# Shaping a nanobody against a bacterial STAS/SEC14 domain

The target is a bacterial STAS/SEC14 domain-containing protein, and the sequence used here may be just one domain of it.

Target sequence: MFHFIDLNYKKNGIFLHGWVDYRTNEQIKEVLDGHFIDMYRTSGCKKMLIDNRKMTGSFSGINDWLGEYFMPKMIKMGLTANAVVLPSDIFSQLAVEDWDEKVSGFVTRNFGSLDEAVNWLKTL

The binder is a nanobody, a single antibody domain with three variable loops, CDR1, CDR2 and CDR3.

Starting nanobody: QVQLVESGGGLVRTGGSLRLSCAASGSIFLVRYMKWYRQAPGLQREWIATISRRGKVVYASSVEGRFTGSRENEETVYLYLNNLEPEDTAVYYCEVLNPFFLGFYWGQGTQVTVSS

Backbone model:
């Protein structure tokens, strides 16, 4: 159900995680604040890539928890960049803009493909 | 803690025009895309337009040429609805993509009713 794809990107300092299928809000929080964050801490990575192409749900039910608790915790642990790979139908609605969002020394950007996300992270 | 408030809906005759507004509050640094969508009773949500942080607009083919999106500032976008038809009757929502993971903030919506 979850994908950890970090072998080739540990040398470049990229921690990759893919989400597949549906999860409840509680299951997502349990994964993120448990196994996910433990693996991230051990990796020593400062960049991460979240692959949502195969996810059938969304993180909308935990938006406040992500923004107020989880992401600040990740940034305090040294996270500097986040690439988010989106399902093609969602990304096509955004298709005309190449930009990133910078918040307190942290940058995030959306992509329609894994290769483009990895390439962007390598430039940082 | 992003909150979205839609306004500007109402009752209008066929061929009329309305301006919808969406105002975001809270962590405005997280607001990159502001999307408009609508939902008529018994139908699936329909994406209408996306307005980027820099004000670039992408439209669904169903409304291109009749609807115009614009961005006033980082907190506020508009959707101008022109040449309205009864089929445009719906609740119109704005939505913001969470920049960290696949997630969305959305508002309560504003009703648009087009009479013949």
């Amino acid at each position: 159900m979850f994908h950890f794809i970090d072998l080739n990107y540990k040398k470049n300092g990229i921690f990759l995680h893919g989400w597949v299928d549906y999860r409840t809000n509680e299951q997502i929080k349990e994964v993120l604040d448990g196994h996910f964050i433990d693996m991230y801490r051990t990796s020593g990575c400062k960049k991460m890539l979240i692959d949502n192409r195969k996810m059938t749900g969304s993180f909308s039910g935990i938006n406040d928890w992500l923004g107020e608790y989880f992401m600040p915790k990740m940034i305090k642990m040294g996270l500097t960049a986040n690439a988010v790979v989106l399902p093609s139908d969602i990304f096509s609605q955004l298709a005309v803009e190449d930009w990133d969002e910078k918040v307190s020394g942290f940058v995030t950007r959306n992509f329609g493909s894994l290769d483009e996300a990895v390439n962007w992270l390598k430039t940082l | 803690q992003v909150q979205l408030v839609e306004s500007g809906g109402g009752l209008v005759r066929t061929g009329g025009s309305l301006r919808l507004s969406c105002a975001a509050s809270g962590s405005i640094f997280l607001v990159r895309y502001m999307k408009w969508y609508r939902q008529a009773p018994g139908l699936q949500r329909e994406w209408i337009a996306t307005i980027s942080r820099r004000g670039k607009v992408v439209y669904a083919s169903s409304v291109e040429g009749r609807f115009t999106g614009s961005r006033e500032n980082e907190e506020t976008v508009y959707l101008y609805l022109n040449n309205l038809e009864p089929e445009d009757t719906a609740v119109y929502y704005c939505e913001v993509l969470n920049p960290f993971f696949l997630g969305f903030y959305w508002g309560q919506g504003t009703q648009v009713t087009v009479s013949s």

The site spans the target's helical residues Leu32, Asn63, Leu66, Met71 and Gln93, strand residues Ile50, Leu86 and Asn110, and loop residues including Asn52, Met55, Phe59 and Leu94 to Asp98. Numbering is sequential along each chain rather than following an antibody scheme, and residues belong to the nanobody unless assigned to the target.

All structures and binding effects here, however reasonable they look, are computed rather than measured. Each design is made from and compared with the reference, the best design so far, which is initially the starting nanobody.

## Phe29Lys + Tyr33Leu + Val58Ile

What happens when two CDR1 aromatics are replaced and a CDR2 valine grows? Predicted affinity falls. In the reference, Phe29 rests against target Val103, Tyr33 lies against target Leu94, and Val58 only grazes target Gln93. The variant cannot be placed reliably. Losing the rings plausibly costs hydrophobic contact, but the three mutations cannot be separated.

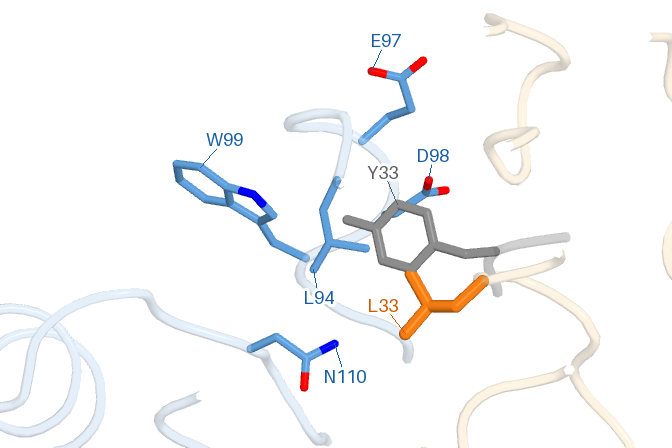
Tyr33Leu near target Leu94, Trp99 and Asn110, with the old side chain gray, the new one orange and target residues blue. Only one of the repeated predictions is pictured each time, with dashes for its possible hydrogen bonds; only those that persist from model to model count as bonds in the text.

## Lys35Asn + Ser52Arg

Can these polar residues be exchanged for other polar residues? The pair is computed to be unfavorable. Lys35 hydrogen-bonds to target Gln93 and Ser52 to target Glu97, while the variant has no dependable binding mode. Arginine might seem a natural partner for glutamate, yet it may be too long here, and asparagine may be too short to replace lysine.

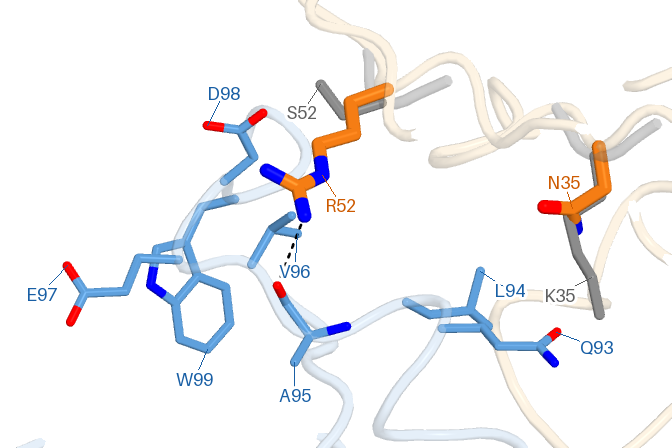
Ser52Arg and Lys35Asn beside target Gln93 through Trp99.

## Asn98Tyr

How does an aromatic ring fare in place of this CDR3 amide? It scores above the reference and is carried forward. Asn98 hydrogen-bonds to target Asn63, whereas Tyr98 lies against that residue, and the whole nanobody shifts. Phe29 gains contact with target Gly67 and Pro72, and Leu30 with target Leu66. Hydrogen bonds from Arg32 and Pro99 to target Thr108, and from Phe100 to target Asn82, disappear. The benefit may therefore come from CDR1 settling against the target as much as from the ring itself.

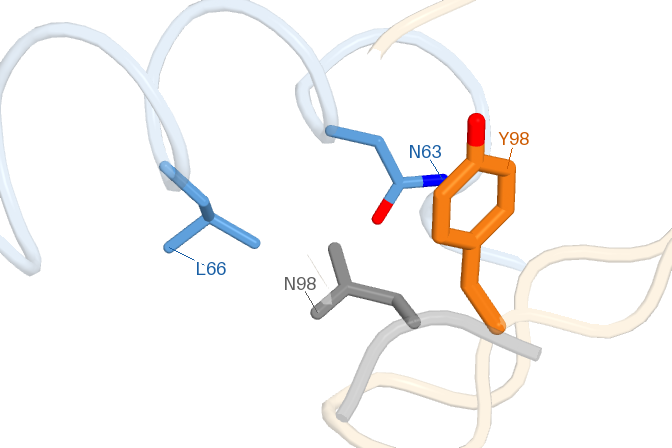
Asn98Tyr with target Asn63 and Leu66.

## Val58Asn + Tyr98Asn + Phe101Gly

What follows when two positions become asparagine and another loses its side chain? Predicted affinity falls steeply, and the complex becomes uncertain. In the reference, Val58 meets target Gln93 and Ala95, Tyr98 covers target Asn63, and Phe101 sits among target Trp19, Leu32, Phe59 and Leu66. Glycine would leave that hydrophobic pocket empty, a likely cost on top of undoing the Tyr98 gain.

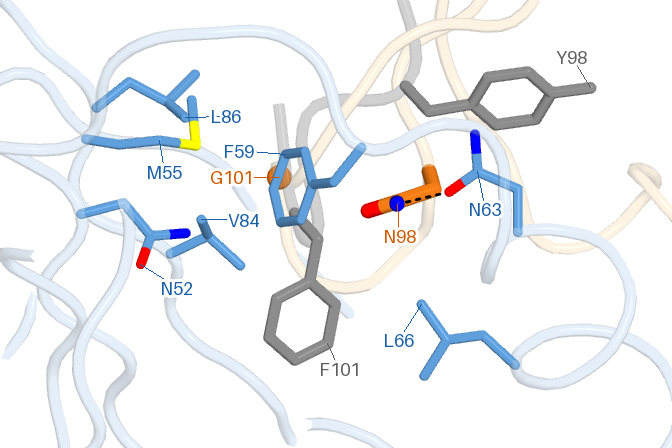
Phe101Gly and Tyr98Asn with target Phe59, Asn63 and Leu66.

## Thr50Val + Arg54Lys

Do two conservative CDR2 mutations matter? Together they score far below the reference, with no trustworthy pose. Thr50 hydrogen-bonds to the backbone of target Gln93, while Arg54 merely brushes target Trp99 and Asp100. Valine has threonine's shape but lacks its hydroxyl, so the missing bond is a reasonable suspect.

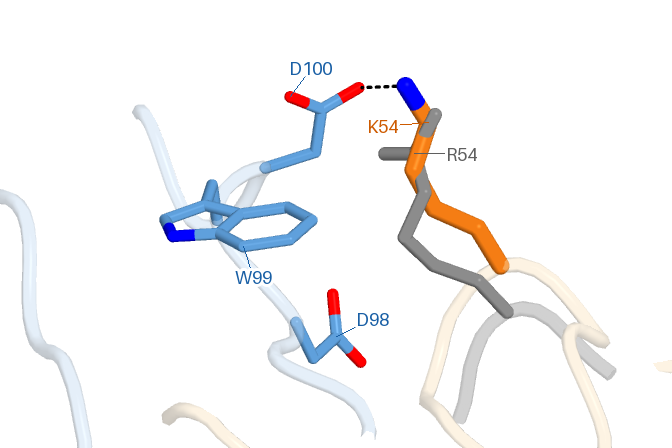
Arg54Lys near target Asp98, Trp99 and Asp100.

## Arg54Lys + Phe104Lys

What if the same lysine is paired with another in CDR3? Predicted affinity rises, and this design becomes the reference. Lys54 lies against target Trp99, which arginine hardly reaches. Position 104 trades its ring's contact with target Ile90 for a backbone hydrogen bond to target Ser58, and a salt bridge from Glu74 to target Lys102 is lost. Neither mutation can claim the gain alone, but tolerance of Lys54 points to Thr50Val as the previous design's problem.

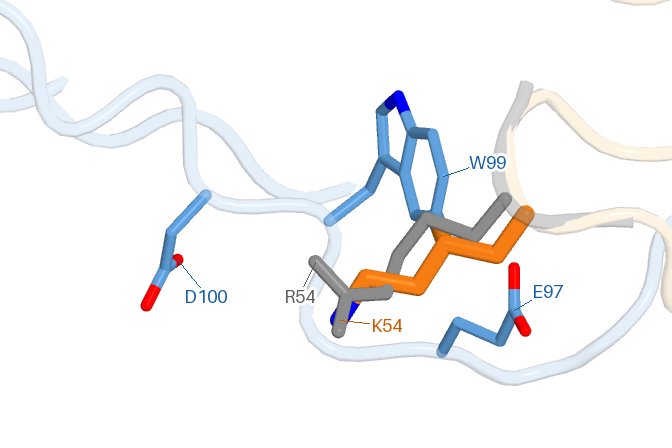
Arg54Lys with target Glu97, Trp99 and Asp100.

## Phe101Leu + Leu102Lys

Can the middle of CDR3 take a smaller hydrophobe and a charge? The combination is computed to be strongly unfavorable, and its placement is unresolved. In the reference, Phe101 contacts target Phe59 and Leu66. Leu102 nestles against target Met55, Pro87 and Ile90, with a backbone hydrogen bond to target Ser58. Leucine may underfill the first pocket, while lysine would bring charge into nonpolar surroundings.

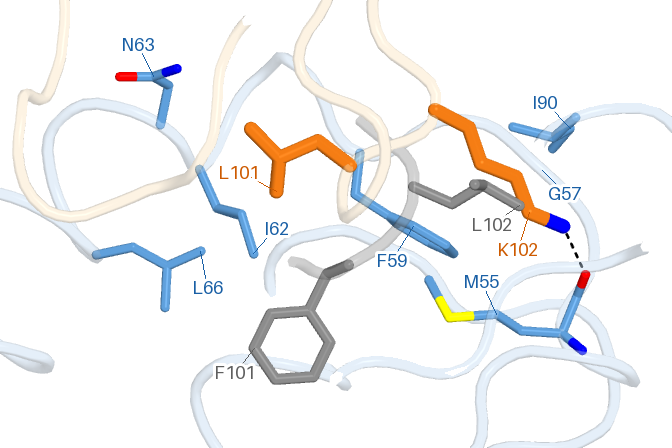
Leu102Lys and Phe101Leu with target Met55, Phe59, Leu66 and Ile90.

## Lys54Arg + Lys56Arg

Does CDR2 distinguish lysine from arginine? Predicted affinity is essentially unchanged, so the reference stays. Arg54 has only glancing contact with target Trp99, where Lys54 sits closer. Arg56 keeps the contact with target Ala95 and adds a hydrogen bond to the backbone of target Val96, and Tyr105 gains contact with target Asn63. An extra hydrogen bond does not guarantee a better design.

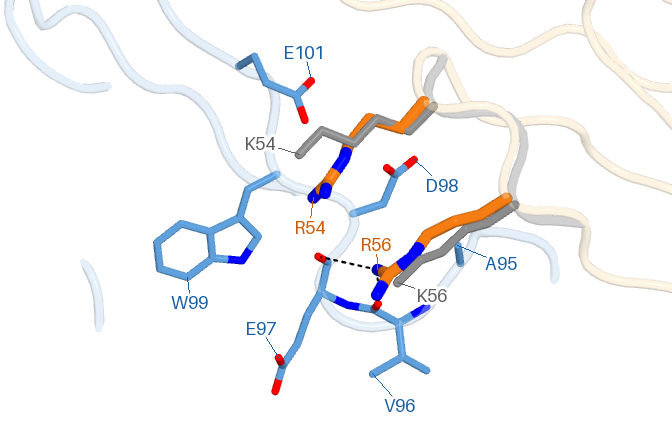
Lys56Arg and Lys54Arg along target Ala95 to Trp99 and Glu101.

## Leu30Ser + Leu97Arg

What comes of making two leucines polar? The design scores well below the reference and has no credible docking arrangement. Leu30 normally leans on target Leu66, and Leu97 sits at the fringe of target Ile90 and Leu94. Serine would give up nonpolar contact and arginine would put charge beside a greasy patch, so either could be responsible.

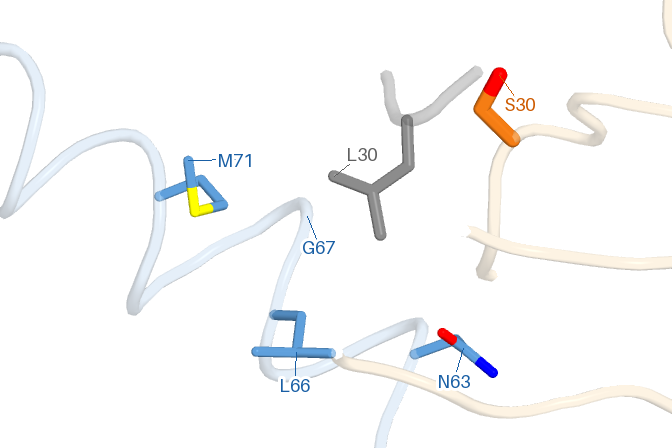
Leu30Ser, laid onto the earlier design's pose, near target Asn63, Leu66, Gly67 and Met71.

## Val31Arg + Lys54Arg + Pro99Met

Is there room for longer side chains in all three loops? Predicted affinity drops sharply, leaving the pose in doubt. In the reference, Val31 and Lys54 both touch target Trp99. Pro99 fits against target Leu86 and Asn110 while its backbone hydrogen-bonds to target Asn52. Since Arg54 is tolerated in earlier designs, crowding by Arg31 or loss of proline's rigidity seems the likelier cause.

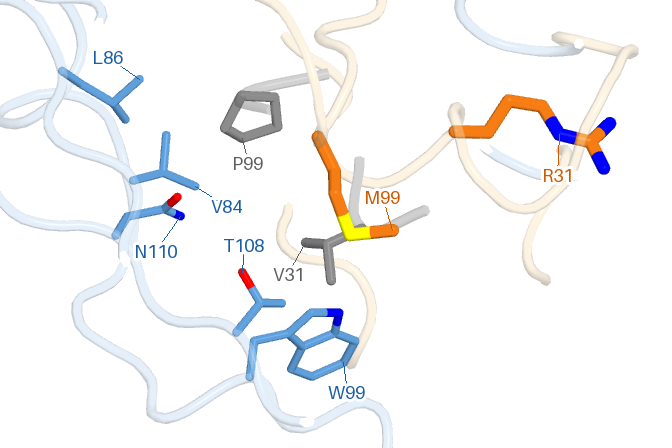
Pro99Met and Val31Arg, laid onto the earlier design's pose, near target Leu86, Trp99 and Asn110.

## Arg53Ser + Phe100Leu

And what about shrinking two large side chains? This pair is computed to be favorable and becomes the reference. Ser53 keeps arginine's contact with target Trp99. Leu100 retains the backbone hydrogen bond to target Asn52 and the contact with target Met71, but gives up phenylalanine's reach to target Met48, Ile50, Leu66 and Asn82.

Elsewhere, Ile28 gains a backbone hydrogen bond to target Lys102, Tyr33 bonds to the backbone of target Ala95, and Phe101 meets target Met55. Less bulk may let neighboring residues seat better, although the credit belongs to the pair.

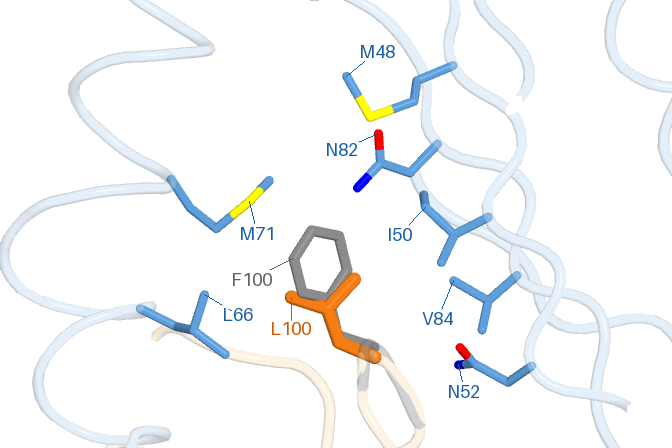
Phe100Leu with target Ile50, Asn52, Leu66 and Met71.

## Pro99Lys + Phe101Tyr

How does CDR3 respond to an added charge and a hydroxyl? Predicted affinity falls a long way, and no convincing complex emerges. Pro99 otherwise sits against target Leu86 and Asn110, and Phe101 among target Trp19, Leu32, Ile50, Met55, Phe59 and Leu66. That pocket probably offers a hydroxyl little compensation for leaving water, and lysine may also unsettle the loop.

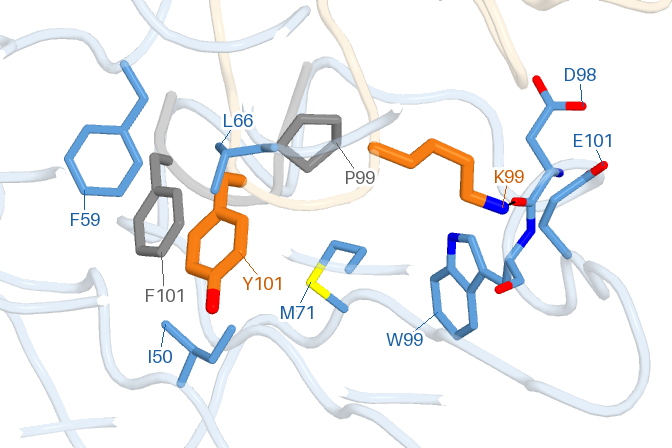
Phe101Tyr and Pro99Lys with target Ile50, Phe59, Leu66 and Trp99.

## Thr50Gln + Pro99His + Leu102Trp

Can these three positions accept more bulk? The design scores far below the reference, with an indeterminate pose. The mutations disturb Thr50's bond to the target Gln93 backbone, Pro99's seat on target Leu86, and Leu102's fit against target Asn52, Met55 and Pro87. Crowding is plausible, but no single culprit is isolated.

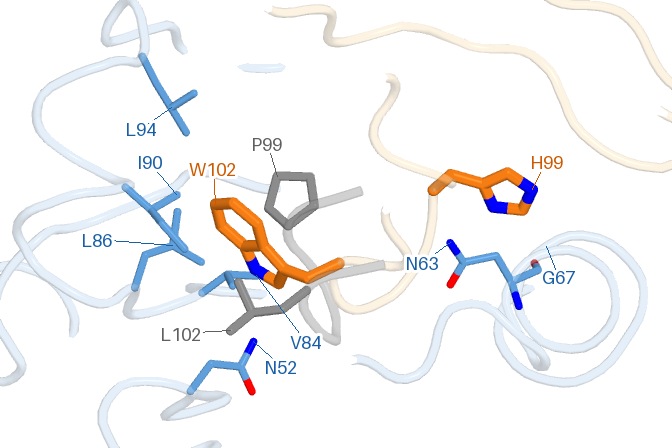
Leu102Trp and Pro99His, laid onto the earlier design's pose, near target Asn52, Leu86 and Ile90.

## Ser27Pro + Tyr33Phe

What happens when CDR1 gains a proline and sheds two hydroxyls? The result is computed to be markedly unfavorable. Pro27 presses against target Asn63 and Asp64, which serine only skims. Phe33 still touches target Leu94 but loses tyrosine's hydrogen bonds to target Asn110 and the target Ala95 backbone. Phe101 also loses contact with target Phe59. The tyrosine hydroxyl appears valuable, though proline could be distorting the loop too.

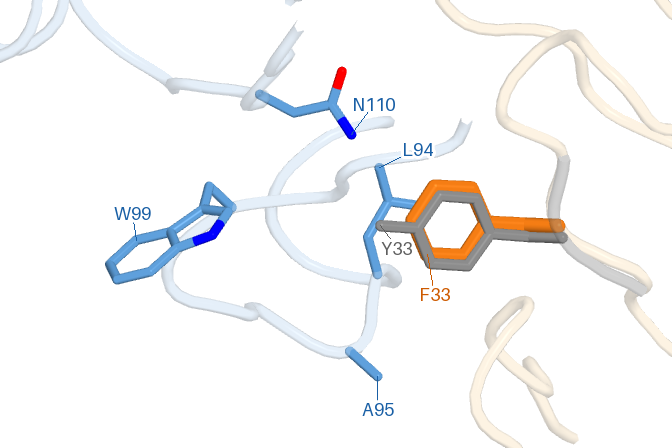
Tyr33Phe with target Leu94, Ala95, Trp99 and Asn110.

## Tyr98Asp

Can an acid stand in for this tyrosine? Predicted affinity falls heavily on this mutation alone. The ring's contact with target Asn63 gives way to an unreliable pose. Similarly sized asparagine does form an interface in the starting design, so size is probably not the whole explanation. Aspartate's negative charge may be costly to shield from water here.

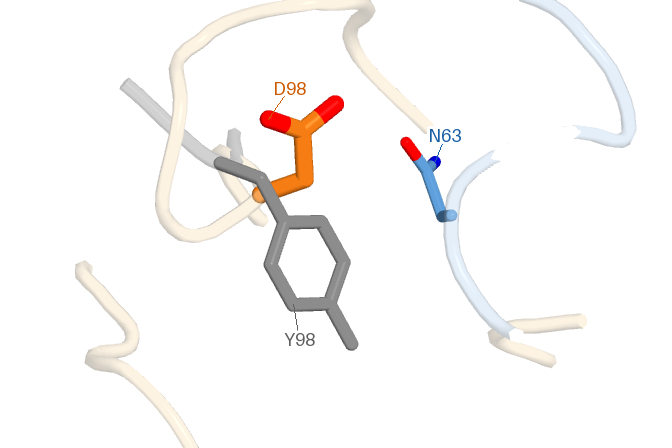
Tyr98Asp beside target Asn63.

## Val31Arg + Pro99Val + Leu100Phe

What if phenylalanine returns alongside two other mutations? The design lands far below the reference, and its position on the target is unclear. In the reference, Val31 touches target Trp99, Pro99 target Leu86 and Asn110, and Leu100 target Met71. Earlier references accommodate Phe100, so suspicion falls mainly on Arg31 and Val99. Every Pro99 replacement scores poorly, but always with other mutations present.

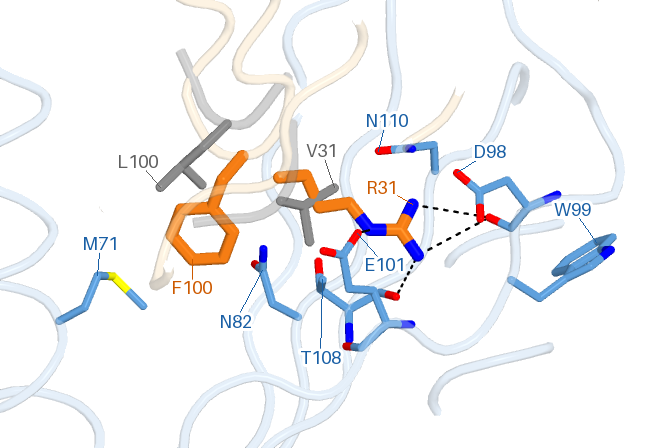
Leu100Phe and Val31Arg with target Met71, Asn82 and Trp99.

## Phe29Trp + Leu97Glu

How do a larger ring and an acid fare together? They are computed to be highly unfavorable. Trp29 keeps target Ile75 and Val103 but exchanges target Gly67 and Pro72 for target Met71. Glu97 only brushes target Leu94, which leucine contacts fully. Val2 and Ser27 gain contacts with target Asn63, and Thr50 with target Leu94, yet Leu30 leaves target Asn63 and Phe101 leaves target Trp19 and Leu32. Peripheral gains seem not to repay a disturbed hydrophobic core.

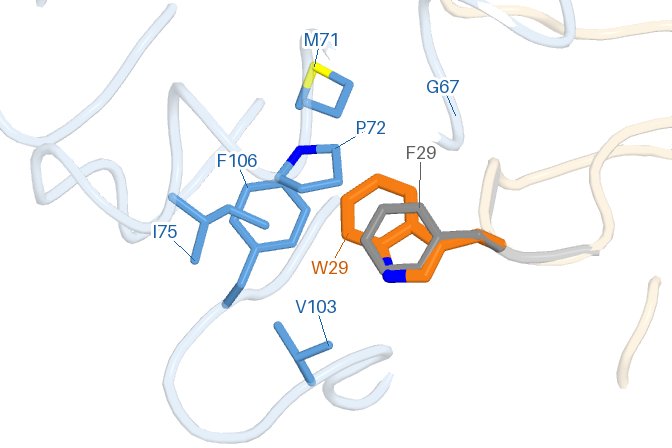
Phe29Trp with target Gly67, Met71, Pro72, Ile75 and Val103.

## Leu102Val + Gly103Ser + Tyr105Phe

What do three modest changes along CDR3 bring? Predicted affinity rises, making this the reference. Val102 keeps target Asn52 and Met55 but loses target Pro87 and the backbone bond to target Ser58. Ser103 settles against target Ser60, which glycine barely reaches. Phe105 stays against target Ser60 and Asn63 without tyrosine's hydrogen bond.

Leu30 also loses target Asn63, Phe101 loses target Leu32, and Lys104 loses its bond to target Ser58. These mostly subtractive changes do not readily explain the gain.

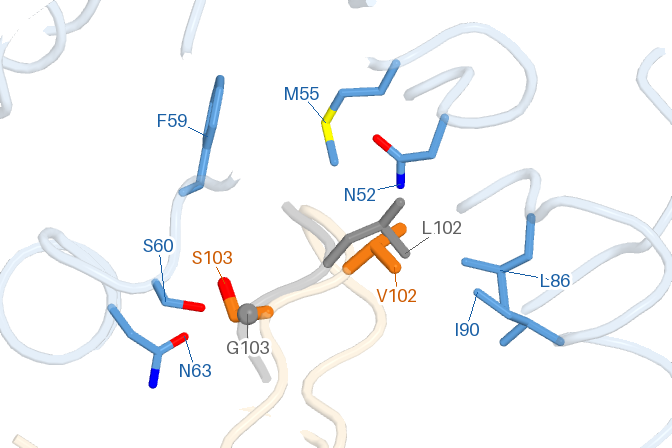
Leu102Val and Gly103Ser with target Asn52, Met55, Ser60 and Leu86.

## What this target wants from a binder

The best design carries Arg53Ser + Arg54Lys + Asn98Tyr + Phe100Leu + Leu102Val + Gly103Ser + Phe104Lys + Tyr105Phe. It scores far above the starting nanobody, and its interface is predicted with confidence.

Final nanobody: QVQLVESGGGLVRTGGSLRLSCAASGSIFLVRYMKWYRQAPGLQREWIATISSKGKVVYASSVEGRFTGSRENEETVYLYLNNLEPEDTAVYYCEVLYPLFVSKFWGQGTQVTVSS

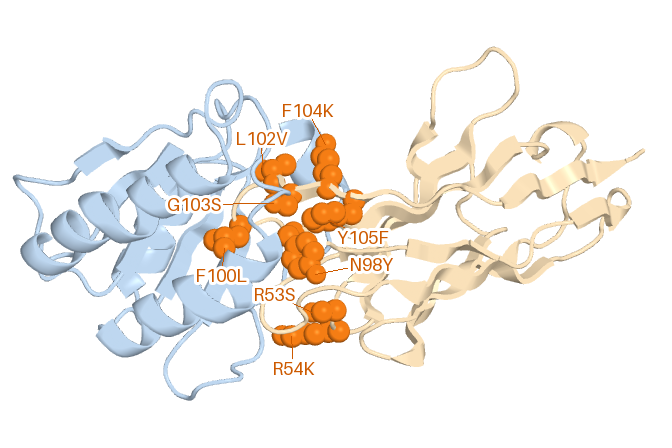
The final complex, with the target pale blue, the nanobody pale orange and side chains that differ from the start as orange spheres.

The predictions favor a hydrophobic CDR3 core: Pro99 against target Leu86, Leu100 against target Met71, and Phe101 among target Ile50, Met55, Phe59 and Leu66. The backbones of Pro99 and Leu100 bond to target Asn52, with a compact nonpolar residue at 102 alongside. Tyr98, the only gain isolated by a single mutation, joins Phe105 against target Asn63. In CDR1, Phe29 and Leu30 add nonpolar contact between target Leu66 and Ile75.

Around that core, the predictions favor keeping specific hydrogen bonds: Tyr33 to target Asn110, Lys35 and Thr50 to target Gln93, and Ser52 to target Glu97. Positions 54 and 56 appear to accept either lysine or arginine.

They argue against aspartate at 98 and, less directly because the mutations come in groups, against replacing Pro99 or Phe101, removing the hydroxyls at 33 and 50, or putting charge at 31, 97 or 102. Side chains that fit their surroundings appear to count for more than added bulk or extra contacts.